Engineer: The target is an HPt domain-containing protein, with this sequence: MPGISHLDQAATQELRNIMGNEFALLVQTFIRDSAQRIEAIRSAVTGVDADALRRAAHSFKGSAGNMGAPRLAELCRSLEELGRVGDATSAFPLIDELVIEYGAVERELTALLR

The starting antibody Fv, numbered sequentially along each chain, is: VH: EVKLEESGAELVRPGASVTLSCAASGYKFLLYDIHWVKQPPVGGLEWIGTLNPVYDTTAYNQNFKGRATLTADKSSSTAYMELRSLTSEDSAVYYCTRFLLFFLLLLGEDKSDYWGQGTSVTVSS VL: DIQMTQSPSSLSASLGGKVTITCQSSQDIYKFIGWYQHKPGKGPRLLIHYASELAPDIPSRFSGSGSGRDYSFSISNLEPEDTATYYCLQSFSDPRTFGAGTKLELK

In silico complex, binder last:
Amino acid sequence: MPGISHLDQAATQELRNIMGNEFALLVQTFIRDSAQRIEAIRSAVTGVDADALRRAAHSFKGSAGNMGAPRLAELCRSLEELGRVGDATSAFPLIDELVIEYGAVERELTALLR
Amino acid sequence: EVKLEESGAELVRPGASVTLSCAASGYKFLLYDIHWVKQPPVGGLEWIGTLNPVYDTTAYNQNFKGRATLTADKSSSTAYMELRSLTSEDSAVYYCTRFLLFFLLLLGEDKSDYWGQGTSVTVSS
Amino acid sequence: DIQMTQSPSSLSASLGGKVTITCQSSQDIYKFIGWYQHKPGKGPRLLIHYASELAPDIPSRFSGSGSGRDYSFSISNLEPEDTATYYCLQSFSDPRTFGAGTKLELK
């Protein structure tokens, strides 16, 4: 949907107000950590390691939710559930969606630093 | 200067409860999660749990679930841990520590990870 | 829970030498491991995070490496102040778990 924000703008603005000058550091830390978490998720799915998928998706869900990225957090919840029920194979399509959604979230967060 | 100042030594009876405090200064309290760690007299360090002071959310090691309660007072930038139903196995030094990743993780950040000096708890029959 | 098997439990080493400490996790932790130095009467000090990255203001004689389940930590050019207990900590999944520790003594 063109023009729909991937961030909860009210929640993101409140977080920005709380963090003040350190909001840029928080965004940069989130981006670095997200790249690491996405790689862990890819590796878990490729290796058919459902427990690792559950664990990696659980933590990424938490950070995405706290950063005000509800669709990213929901994709992580879906991946976590697939890991919980032992179905890592069904996760492949969700990885593609995760990467696309993360790219949009990263762009919007970076734009807030300008 | 970042400081985490922990409360003083405790001597308690089995079955009692104790509340330990960790007063933070020199940084923005709400930016960091607070973690609590146990060091028994013999053996290594054991993670107890984490408190996020923005949302008041917690996560606990299963070994402490139901016995430990983590809270914070934002106005005084102080974190608390209550331990209940103490036994001699709870005799240990307890540390508080912060992580920059109040939203994210236990990854270290640009500033060194800061720890309190430790609180000694002795449970004697 | 993820178990961290740290070895050796103790080391004795000479000034100017090098030591290596290992941690093996019970499952892949995807480099979410840190290494801490702990001296009596003080809180632990973070040395290495994300398997190989130096924490701020830590000298490069400290190093870490590894992936998967197998991780190593080394101190080169040993100095007297390196006498301490060293711990690994996995932060991939809750509960976060420490290795049992390695007590390093300099001769």

Analyst: None of these binders has been made or tested, so all structures and binding effects are predictions.

Engineer: In the first round, does HC L104→N + L105→K compromise recognition of the target?

Analyst: Yes, predicted recognition suffers badly. These CDR-H3 leucines only graze target D33 and S59, yet the variant has no reliable placement. Perhaps the loop needs nonpolar side chains here.

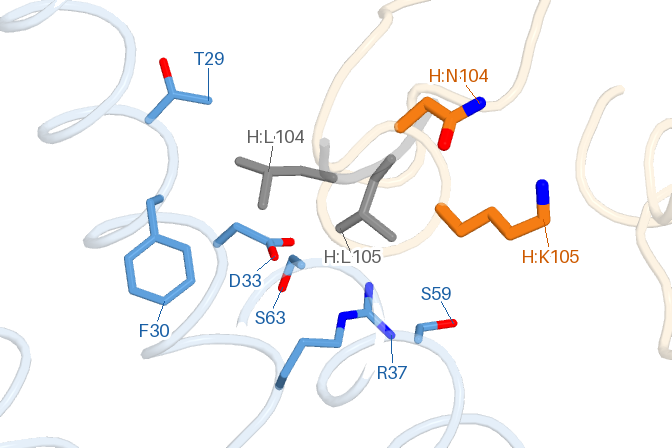
HC L104→N + L105→K near target D33 and S59, with old side chains gray, new ones orange and target residues blue. Throughout, dashed lines are the polar contacts of just the one model drawn; only those that persist from model to model count as bonds in the text.

Engineer: After HC L104→Y + L105→Y, is the binder predicted to bind more or less avidly?

Analyst: Far less avidly, the predictions suggest, and its position is again uncertain. Large rings fare no better than polar side chains, so leucine's shape may matter too.

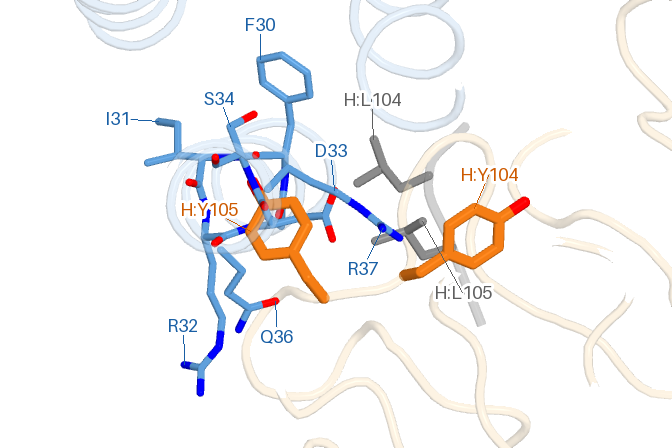
HC L104→Y + L105→Y, overlaid on the parent's pose near target T29, F30 and D33.

Engineer: Is the HC N52→R + LC F32→Y + LC D94→E variant predicted to bind less well than the parent?

Analyst: Yes, much weaker binding is predicted. In the parent, LC F32 in CDR-L1 rests against target Q36 and R37, while HC N52 and LC D94 brush target N66 and R55. The variant's pose is too uncertain to single out a cause.

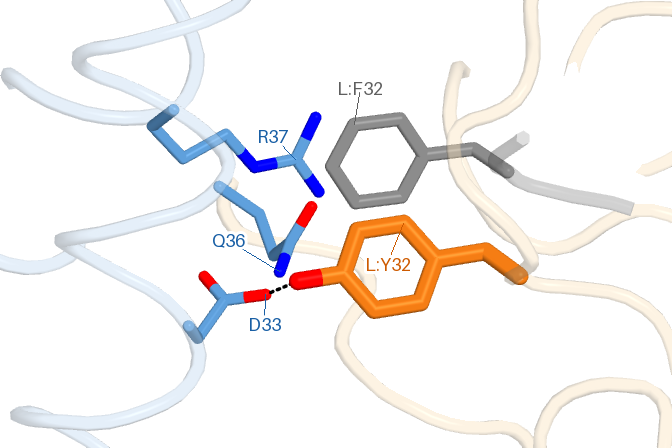
LC F32→Y beside target D33, Q36 and R37.

Engineer: Does HC F102→W + F103→L compromise recognition?

Analyst: Yes, severely, as modelled. In CDR-H3, F102 meets target M19 and L26, and F103 meets target L26 and N66. No trustworthy pose emerges afterward; tryptophan may be too bulky, but neither mutation is isolated.

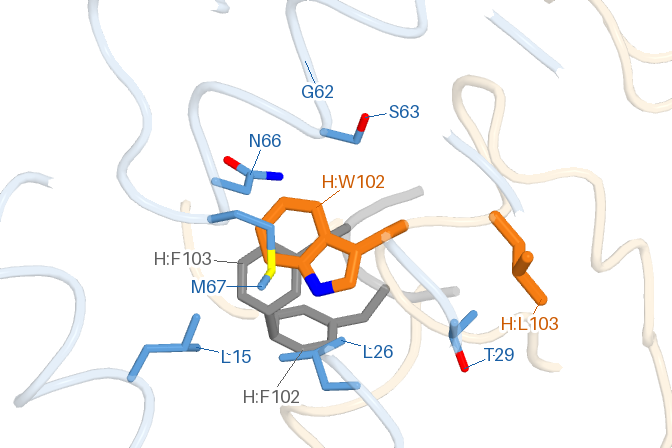
HC F102→W + F103→L, superimposed on the parent's pose near target L26, N66 and M67.

Engineer: Is predicted binding more or less avid after HC Y55→F + F103→V + L106→G?

Analyst: Far more avid, by prediction, and this becomes the parent. HC F55 in CDR-H2 keeps the contact with target N66 without a hydroxyl. HC V103 gives up its predecessor's contacts with target L26 and N66, and HC 106 has no stable partner either way. The contacts don't explain the gain, though smaller residues might let CDR-H3 settle better.

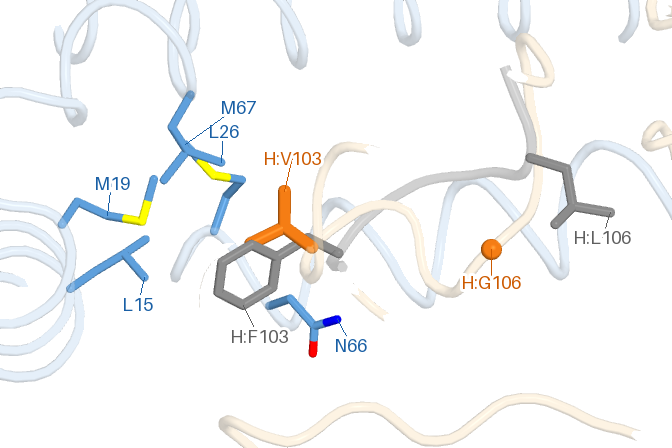
HC F103→V + L106→G near target M19, L26 and N66.

Engineer: Is HC G108→L + LC Y50→L expected to weaken binding?

Analyst: Yes, much weaker binding is expected, with no dependable pose. LC Y50 in CDR-L2 lies against target Q36, and leucine lacks its flat ring. HC G108 has no lasting target contact, but may give CDR-H3 useful flexibility.

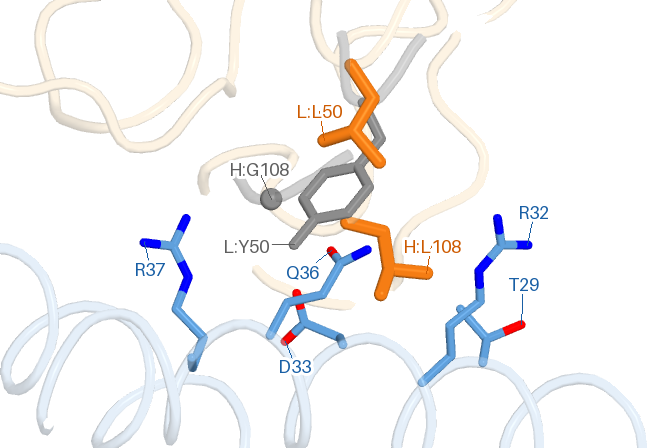
HC G108→L + LC Y50→L near target R32, D33 and Q36.

Engineer: In the next round, is recognition compromised by HC K28→Q + L105→Q?

Analyst: Yes, predicted recognition falls sharply. HC 28 in CDR-H1 goes from skimming target M19 and E22 to resting on E22, while HC Q105 just reaches target N66. Elsewhere, HC L30 loses target I18 and LC Q27 loses target R55, so the disturbance seems to reach both chains.

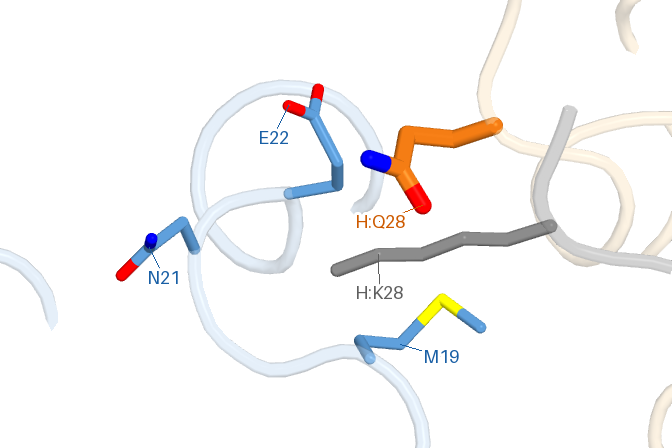
HC K28→Q beside target M19, N21 and E22.

Engineer: After LC Y30→I + F32→L + Y50→D, is modelled binding more or less avid?

Analyst: Far less avid, the modelling suggests, and the placement is unresolved. LC Y30 in CDR-L1 covers target A40, S43 and A52, while the other rings lie along target Q36 and R37. Such small target side chains plausibly suit a broad ring, but these losses cannot be separated.

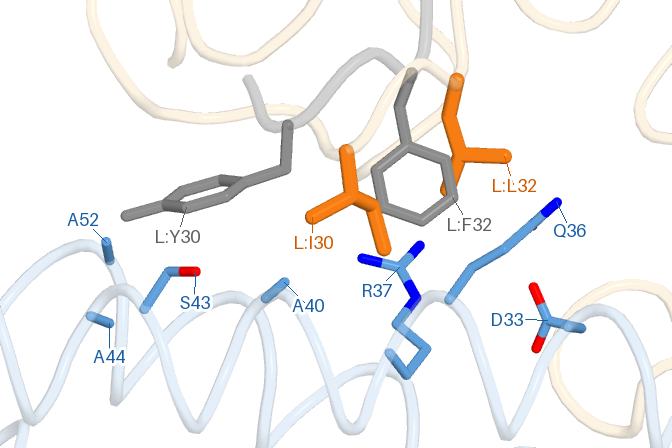
LC Y30→I + F32→L, laid over the parent's pose near target Q36, R37, A40 and A52.

Engineer: Is weaker binding predicted for LC Y30→N + S93→G?

Analyst: Yes, far weaker binding is predicted. LC N30 leaves the patch around target A40, and LC G93 in CDR-L3 loses serine's hydrogen bond and packing with target R55. LC Q27 and F32 also let go of target R55 and R37, respectively.

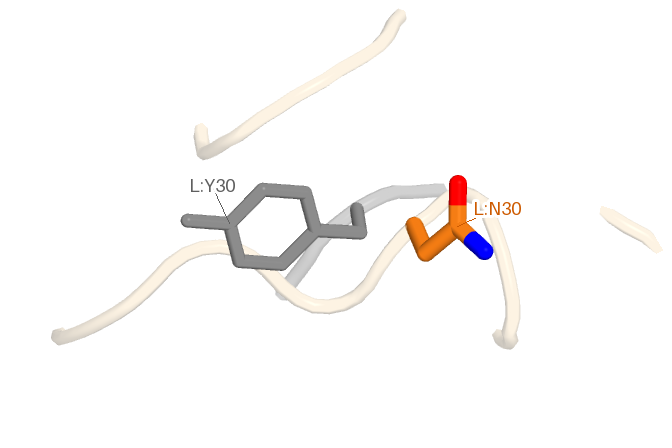
LC Y30→N, with the parent laid onto the new pose and no target residue near enough to draw.

Engineer: Does HC F55→Y + V103→F compromise recognition?

Analyst: Yes, predicted recognition declines. HC Y55 adds a hydrogen bond to target N66's backbone and HC F103 meets target F30 and S63, while LC I2 loses target R55. With HC G106 retained, this reversal suggests that at least one of F55 and V103 helps, despite their sparser contacts.

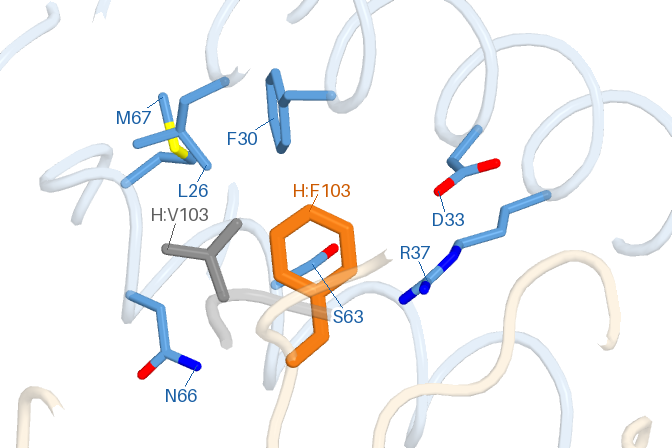
HC V103→F near target F30, S63 and N66.

Engineer: Does LC Y30→N + F92→Y make predicted binding more or less avid?

Analyst: Much less avid, as computed, with no credible pose. In the parent, LC F92 in CDR-L3 leans on target R55 and A56, and its backbone hydrogen-bonds to target R37. An added hydroxyl may fit poorly, though losing the LC Y30 ring could suffice.

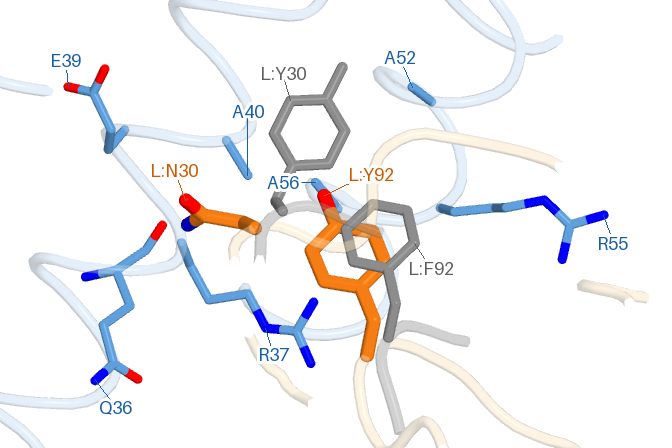
LC Y30→N + F92→Y, overlaid on the parent's pose near target A40, R55 and A56.

Engineer: Is the HC L31→F + HC L107→S + LC E53→F variant expected to bind less well?

Analyst: Yes, weaker binding is expected. HC F31 in CDR-H1 keeps leucine's contacts with target M19 and E22, and HC 107 holds nothing steadily before or after. LC E53 in CDR-L2 loses its salt bridge to target R32, a possible but unisolated cause.

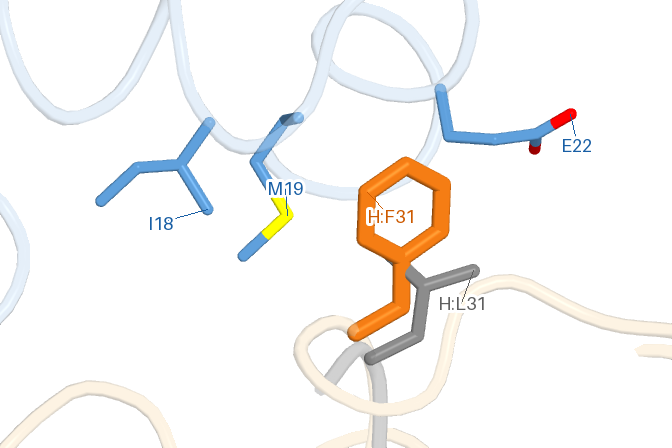
HC L31→F beside target I18, M19 and E22.

Engineer: Does LC E53→D + F92→Y impair recognition?

Analyst: Yes, greatly, in the predictions, which leave the pose in doubt. Aspartate keeps the charge but may fall short of target R32. Tyrosine at LC 92, by target R55 and A56, again accompanies a large drop, though never alone.

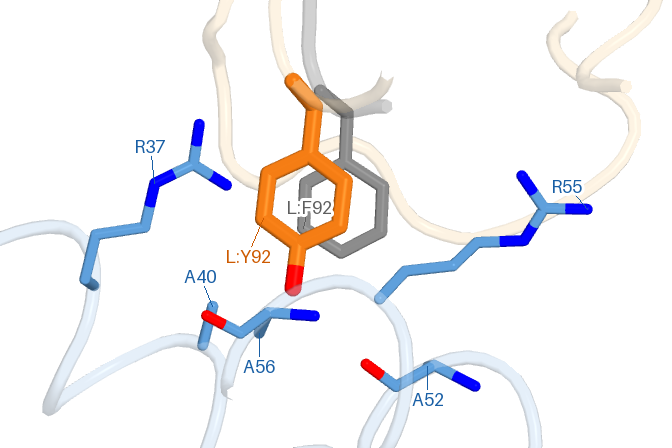
LC F92→Y, superimposed on the parent's pose near target R37, R55 and A56.

Engineer: After HC L101→F + E109→G, is computed binding more or less avid?

Analyst: More avid, the modelling indicates, so both CDR-H3 mutations carry forward. HC L101 only grazes target M19 and L26, whereas F101 sits against L26. HC G109 gives up a salt bridge to target R32, and LC Q27 loses target R55. Better hydrophobic packing may outweigh those losses, or glycine may ease the loop.

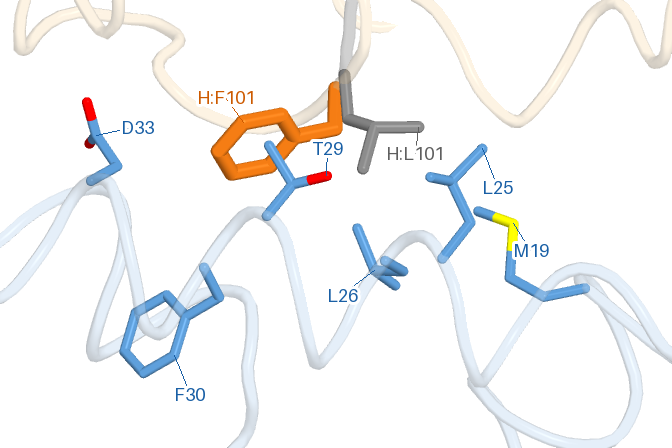
HC L101→F near target M19, L25 and L26.

Engineer: Is the HC K28→Q + HC G109→L + LC S93→G variant predicted to bind less well than the parent?

Analyst: Yes, weaker binding is predicted. HC 28 loses its hydrogen bond to target M19's backbone and its packing with target M19 and E22. HC L109 finds no partner, and LC G93 merely skims target R55, without serine's hydrogen bond. LC Y30 gains contact with target A44 and a hydrogen bond to target D49, apparently too little to compensate.

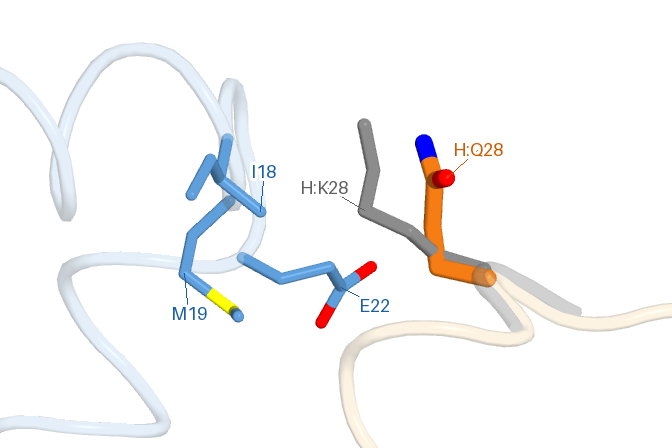
HC K28→Q near target I18, M19 and E22.

Engineer: Does HC K28→Q + F99→G compromise recognition?

Analyst: No, predicted recognition improves, and this becomes the parent. HC Q28 only brushes target M19 and E22, without lysine's hydrogen bond, and HC 99 in CDR-H3 has no steady contact either way. The pose shifts: HC L31 gains target I18, and HC F101 gains target E22 and L25, while HC L30, F55 and L100 lose target I18, N66 and T29, respectively. Since K28→Q also appears in rounds that fare poorly, glycine may be letting the loop reseat, but that is an inference.

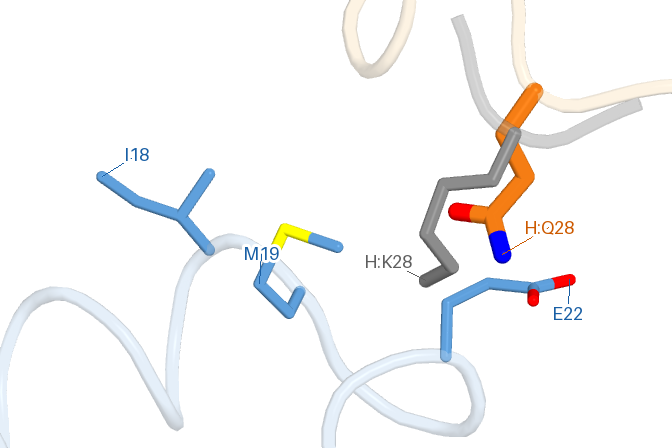
HC K28→Q alongside target I18, M19 and E22.

Engineer: After HC L31→F + LC Y50→D, is predicted binding more or less avid?

Analyst: Far less avid, by prediction. LC D50 loses target Q36, and in a shifted pose HC 31 trades target I18 and E22 for L25 and L26, keeping M19. HC F101 loses target E22, HC F102 loses target I18, and HC V103 loses its backbone hydrogen bond to target N66. New contacts with target N66 and M67 apparently don't compensate.

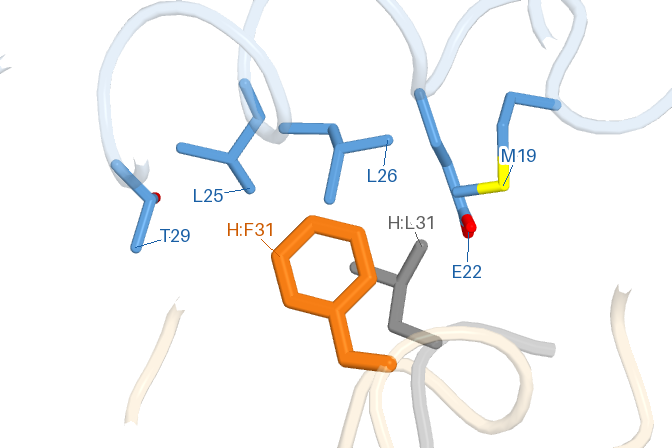
HC L31→F near target M19, L25 and L26, with the parent laid onto the new pose.

Engineer: Which design is best overall?

Analyst: The one with HC K28→Q + Y55→F + F99→G + L101→F + F103→V + L106→G + E109→G and an unchanged LC. It is predicted to bind far better than the start, with a confidently modelled interface.

Its sequence is: VH: EVKLEESGAELVRPGASVTLSCAASGYQFLLYDIHWVKQPPVGGLEWIGTLNPVFDTTAYNQNFKGRATLTADKSSSTAYMELRSLTSEDSAVYYCTRGLFFVLLGLGGDKSDYWGQGTSVTVSS VL: DIQMTQSPSSLSASLGGKVTITCQSSQDIYKFIGWYQHKPGKGPRLLIHYASELAPDIPSRFSGSGSGRDYSFSISNLEPEDTATYYCLQSFSDPRTFGAGTKLELK

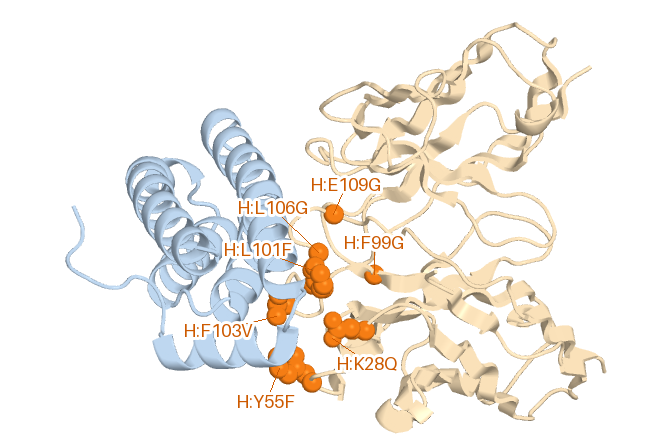
The final complex, with the target pale blue, the binder pale orange and side chains differing from the start as orange spheres.

Engineer: What does this target want from a binder?

Analyst: The predictions favor hydrophobic side chains against its helices. HC L31, F101 and F102 cover the patch formed by target I18, M19, E22, L25 and L26. HC V103, L104, L105 and L107 extend that cover across target L26, F30, F60, G62 and N66. Glycines at HC 99, 106 and 109 accompany the gains, possibly by helping CDR-H3 fit. In the final pose, the backbones of HC G106 and L107 hydrogen-bond to target R37, and HC K111 pairs with target D33.

On the LC, they favor the original rings: Y30 over target A40 and A52, F32 and Y50 along target Q36, and F92 by target R55 and A56, with S93 hydrogen-bonding to R55.

They disfavor replacing those LC residues or LC E53, putting polar residues or tyrosines at HC 104 and 105, and enlarging HC L31. These warnings all come from combined mutations, so each individual substitution remains uncertain.